A tryptophan sits on a strand of our target, an NAD-dependent epimerase/dehydratase family protein from Acinetobacter baumannii. With a nearby phenylalanine and one face of a helix, it forms a greasy patch bordered by charged residues.

Target sequence: MVNLNNAKKDNFSRKTILVTGAAGFIGSRLIVELLREGHQVIAALRNAATKKNKLLGFIATEGLVDPSISFVEYDLSRDFKLDSLLSDAQTKIHVIYHLAASFNWGISKAEAERTNIKSGLALIEWAATLKQLERFIWIGGDRVAAPPP

Our starting point is a helical minibinder of 94 residues: SEERRRYLMREFDDIMRELKEAMRRGIKLSEEEKEMLLLQASGALLNLASNPELASQEELKQIFRELKQVAEQVGASKDVMRAINALGRELGLS

None of these binders has been made or tested, so every structure and binding effect is a prediction. Each mutant is built on the best design so far, the incumbent, and compared with it.

## Mutant 1: A86->T

Problem: Binder A86, on helix 4, rests against target E125. What does A86->T do to binding?

Solution: Predicted binding improves, and this becomes the incumbent. T86 keeps the contact, and binder A83 now meets E125 too. A small polar side chain may suit this charged neighbour.

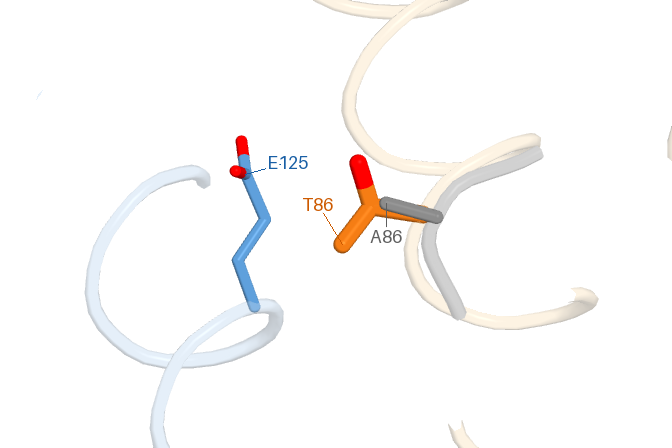
A86->T beside target E125, with the old side chain gray, the new one orange and the target's residues blue. In every panel, a dashed line is a polar contact in that particular model; the description keeps to bonds found in a majority of the models.

## Mutant 2: Q40->N and S50->P

Problem: On binder helix 2, Q40 grazes target W138 and R143, while S50 touches target E134. Is Q40->N with S50->P an improvement?

Solution: No, a large predicted regression. N40 meets target R143 and V144, P50 shifts to target L133, and binder R4 loses target P149. Proline may strain the helix, though either edit could be responsible.

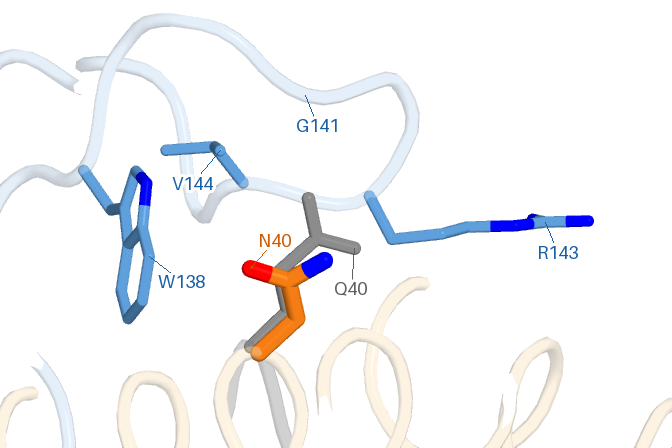
Q40->N with target W138, R143 and V144.

## Mutant 3: R4->Y and T86->I

Problem: Binder R4, on helix 1, hydrogen-bonds to the target's E134 backbone and touches its P149 and like-charged R135. Binder T86 touches target E125. Do R4->Y and T86->I help, hinder, or neither?

Solution: They are predicted to hinder badly. The binder cannot be placed reliably, so contacts offer no explanation.

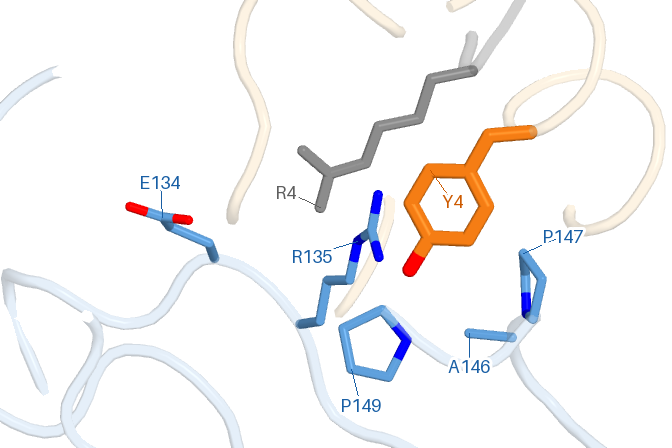
R4->Y near target E134, R135, P147 and P149.

## Mutant 4: T86->I

Problem: Binder T86 lies against target E125. What follows from T86->I alone?

Solution: Sharply reduced predicted binding, again without a trustworthy placement. This edit could therefore account for the previous result by itself. Isoleucine is probably too bulky or greasy beside the glutamate.

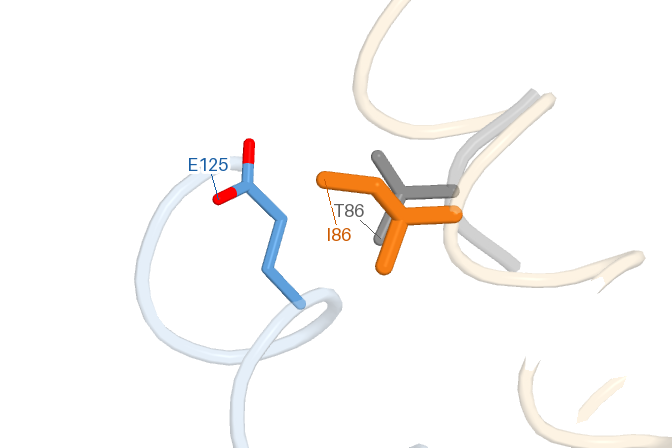
T86->I beside target E125.

## Mutant 5: R4->F and L91->F

Problem: Binder R4 contacts target E134, R135 and P149, while L91, on binder helix 4, skims target A128. Is R4->F with L91->F an improvement?

Solution: Yes, a predicted improvement, and both edits carry forward. F4 gives up the hydrogen bond and lies against target R135 and P147, while F91 settles on A128. Binder R82 gains target E125, and binder S50 loses target E134. Less charge repulsion or fuller packing could explain the gain, but neither edit is isolated.

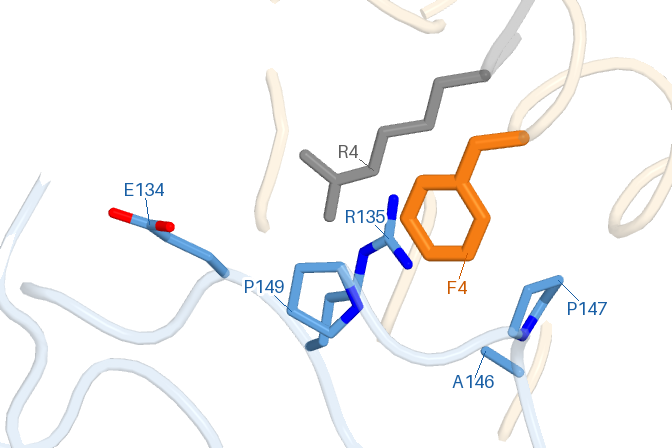
R4->F near target E134, R135, P147 and P149.

## Mutant 6: N47->E

Problem: Binder N47, on helix 2, touches target F136 and hydrogen-bonds to its backbone. What is the verdict on N47->E?

Solution: A major hindrance in the model. E47 still touches F136 and forms a salt bridge with target R135, but the hydrogen bond disappears. Unlike asparagine, a charged glutamate side chain cannot donate one, and the bridge seems poor compensation.

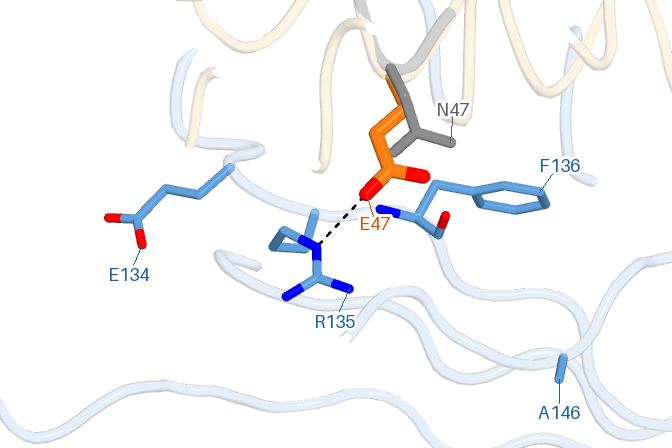
N47->E with target E134, R135 and F136.

## Mutant 7: A83->V

Problem: Binder A83, on helix 4, only brushes target L121 and E125. How does A83->V affect binding?

Solution: Predicted binding is about the same, so the incumbent stays. V83 contacts target L121, I124 and E125, but binder L87 loses I124. The gain and loss may cancel.

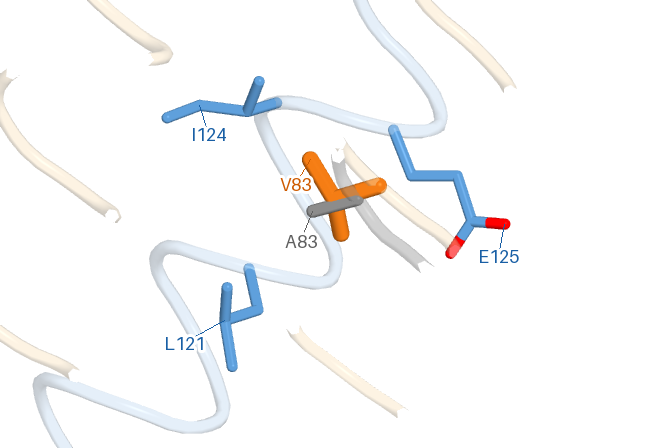
A83->V with target L121, I124 and E125.

## Mutant 8: L46->M

Problem: Binder L46, on helix 2, nestles among target I124, A127, A128, L133 and F136. Does L46->M improve binding?

Solution: No, predicted binding falls steeply. Methionine touches the same residues, and binder S50 regains target E134, so the contacts don't explain the drop. Perhaps branched leucine fits this pocket better than a flexible chain does.

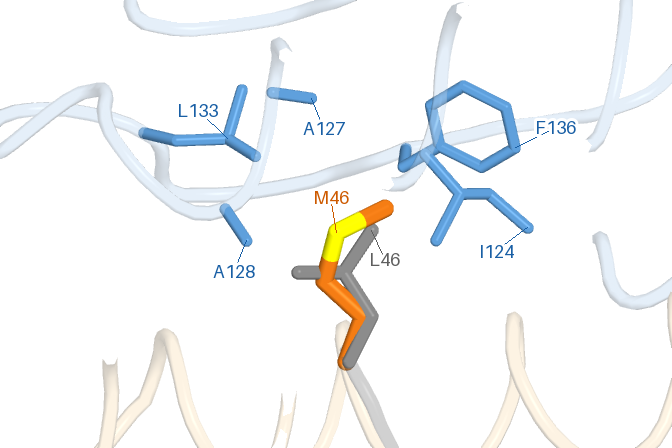
L46->M among target I124, A127, A128, L133 and F136.

## Mutant 9: D14->Q

Problem: Binder D14, on helix 1, hardly reaches target R143. Is D14->Q a help, a hindrance, or neither?

Solution: Neither, really, by prediction, and D14 stays. Glutamine makes equally faint contact, suggesting that the negative charge contributes little here.

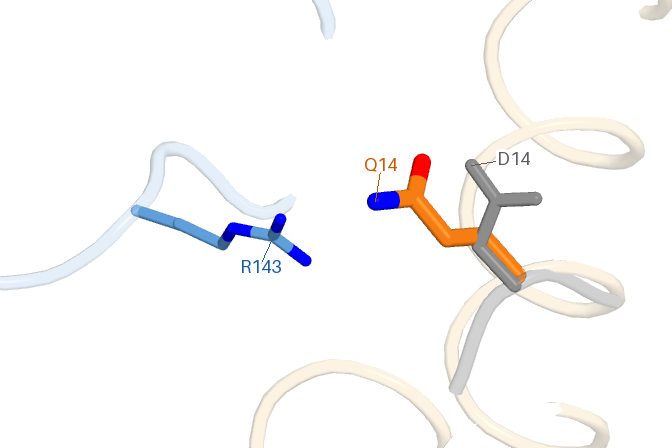
D14->Q near target R143.

## Mutant 10: N47->F and R82->W

Problem: Binder N47 hydrogen-bonds to the target's F136 backbone, and R82, on binder helix 4, forms a salt bridge with target E125. What happens with N47->F and R82->W?

Solution: Computed binding is greatly reduced, and the binder's placement becomes uncertain. Neither aromatic can reproduce the polar interaction it replaces, a plausible cause, though their shares are unknown.

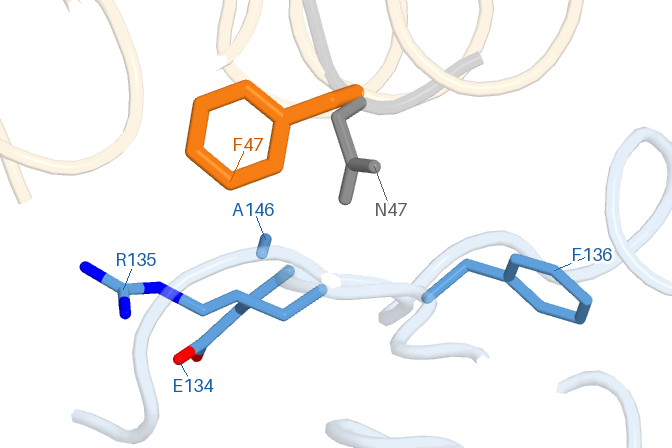
N47->F, laid onto the incumbent's pose, near target E134, R135 and F136.

## Mutant 11: I15->M and E35->M

Problem: I15, on binder helix 1, touches target R143, and E35, on binder helix 2, touches target I117. Do I15->M and E35->M improve matters?

Solution: No, predicted binding is much the same, and neither edit is kept. M15 has no consistent target contact, while M35 retains I117. Both positions may be tolerant, or the effects may offset each other.

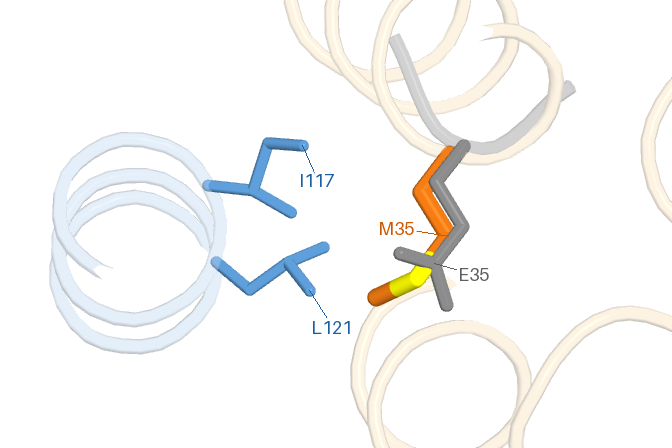
E35->M with target I117 and L121.

## Mutant 12: A83->Y and F91->M

Problem: Binder A83 lightly contacts target L121 and E125, and binder F91 rests on target A128. What is the verdict on A83->Y with F91->M?

Solution: A severe predicted hindrance, with no dependable structure to inspect. Tyrosine may crowd the target helix, or losing the phenylalanine ring may be costly.

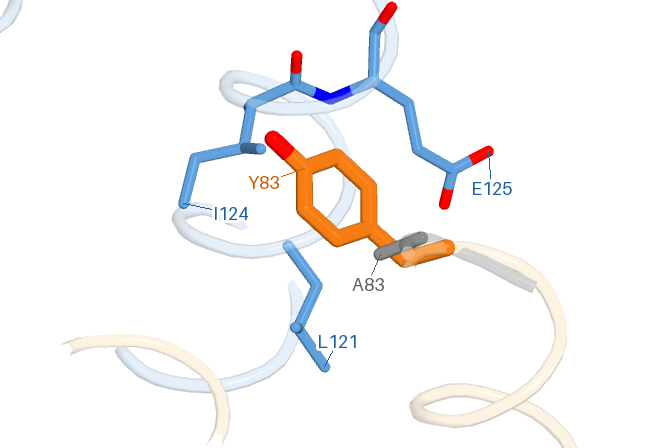
A83->Y, laid onto the incumbent's pose, near target L121, I124 and E125.

## Mutant 13: G43->I

Problem: Binder G43, on helix 2, makes only glancing contact with target I124. What does G43->I mean for binding?

Solution: Enhanced predicted binding, and a new incumbent. I43 reaches target I124, F136 and W138. Binder L37, Q40 and A83 gain contact with target R143, W138 and L121 respectively, although binder L87 loses I124. Isoleucine probably fills a hydrophobic gap, and replacing glycine may also steady the helix.

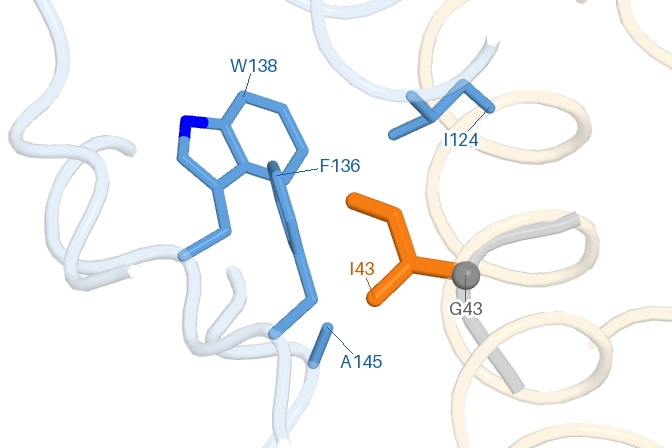
G43->I with target I124, F136 and W138.

## Mutant 14: L46->W and A83->R

Problem: Binder L46 occupies the pocket around target I124 and F136, while binder A83 meets target L121 and E125. Is L46->W with A83->R an improvement?

Solution: No, a large computed regression, with no reliable binding arrangement. Either larger side chain might overfill its space.

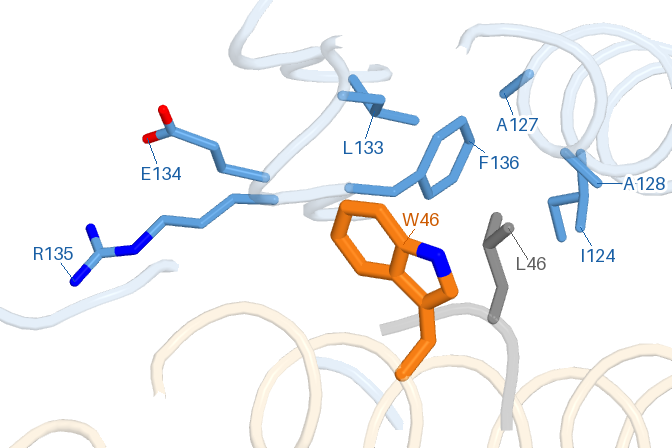
L46->W among target I124, A127, A128, L133 and F136.

## Mutant 15: E11->G

Problem: Binder E11, on helix 1, just grazes target V144. Does E11->G help, hinder, or neither?

Solution: Neither, in the model, so the incumbent stands. G11 skims target R143 and V144. Binder Y7 gains V144 and binder Q40 hydrogen-bonds to the R143 backbone, while binder I43 and N51 lose packing against target I124 and E134 respectively. The glutamate appears dispensable.

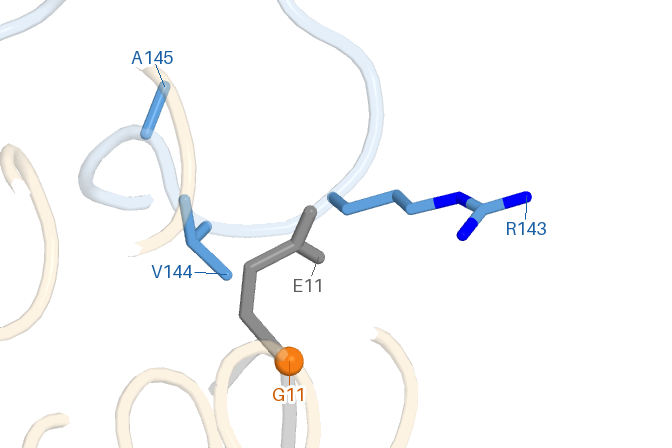
E11->G near target R143, V144 and A145.

## What this target wants

The best design is mutant 13, which carries R4->F, G43->I, A86->T and L91->F. Its modelled interface is confident, and it is predicted to bind far better than the start.

Final sequence: SEEFRRYLMREFDDIMRELKEAMRRGIKLSEEEKEMLLLQASIALLNLASNPELASQEELKQIFRELKQVAEQVGASKDVMRAINTLGREFGLS

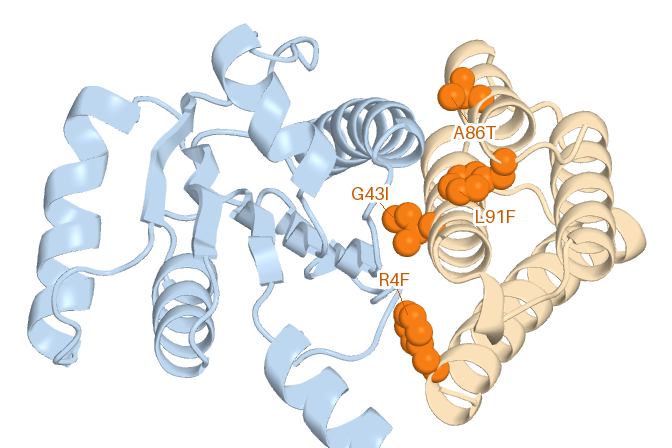
The final complex, with the target pale blue, the binder pale orange and side chains that differ from the start as orange spheres.

The predictions favor a hydrophobic ridge on binder helix 2, where M36, L39, I43 and L46 cover the patch around target I124, F136 and W138. Shape appears to matter: isoleucine beats glycine at binder position 43, and leucine far outdoes methionine at 46.

Around that core, they favor a hydrogen bond from binder N47 to the target's F136 backbone. The best model also bonds binder N51 to the target's E134 backbone, and pairs binder E18, E32 and R82 with target R143, R114 and E125 respectively.

On binder helix 4, the predictions favor modest side chains facing target E125: alanine or valine at 83, and threonine at 86. Phenylalanines at binder positions 4 and 91 are favored as a pair, while the edits tried at 11, 14, 15 and 35 change little.

The binder edits they argue against most directly are L46->M, N47->E and T86->I. Proline at 50 and large replacements at 46, 47, 82 or 83 also look risky, though that evidence comes only from paired edits.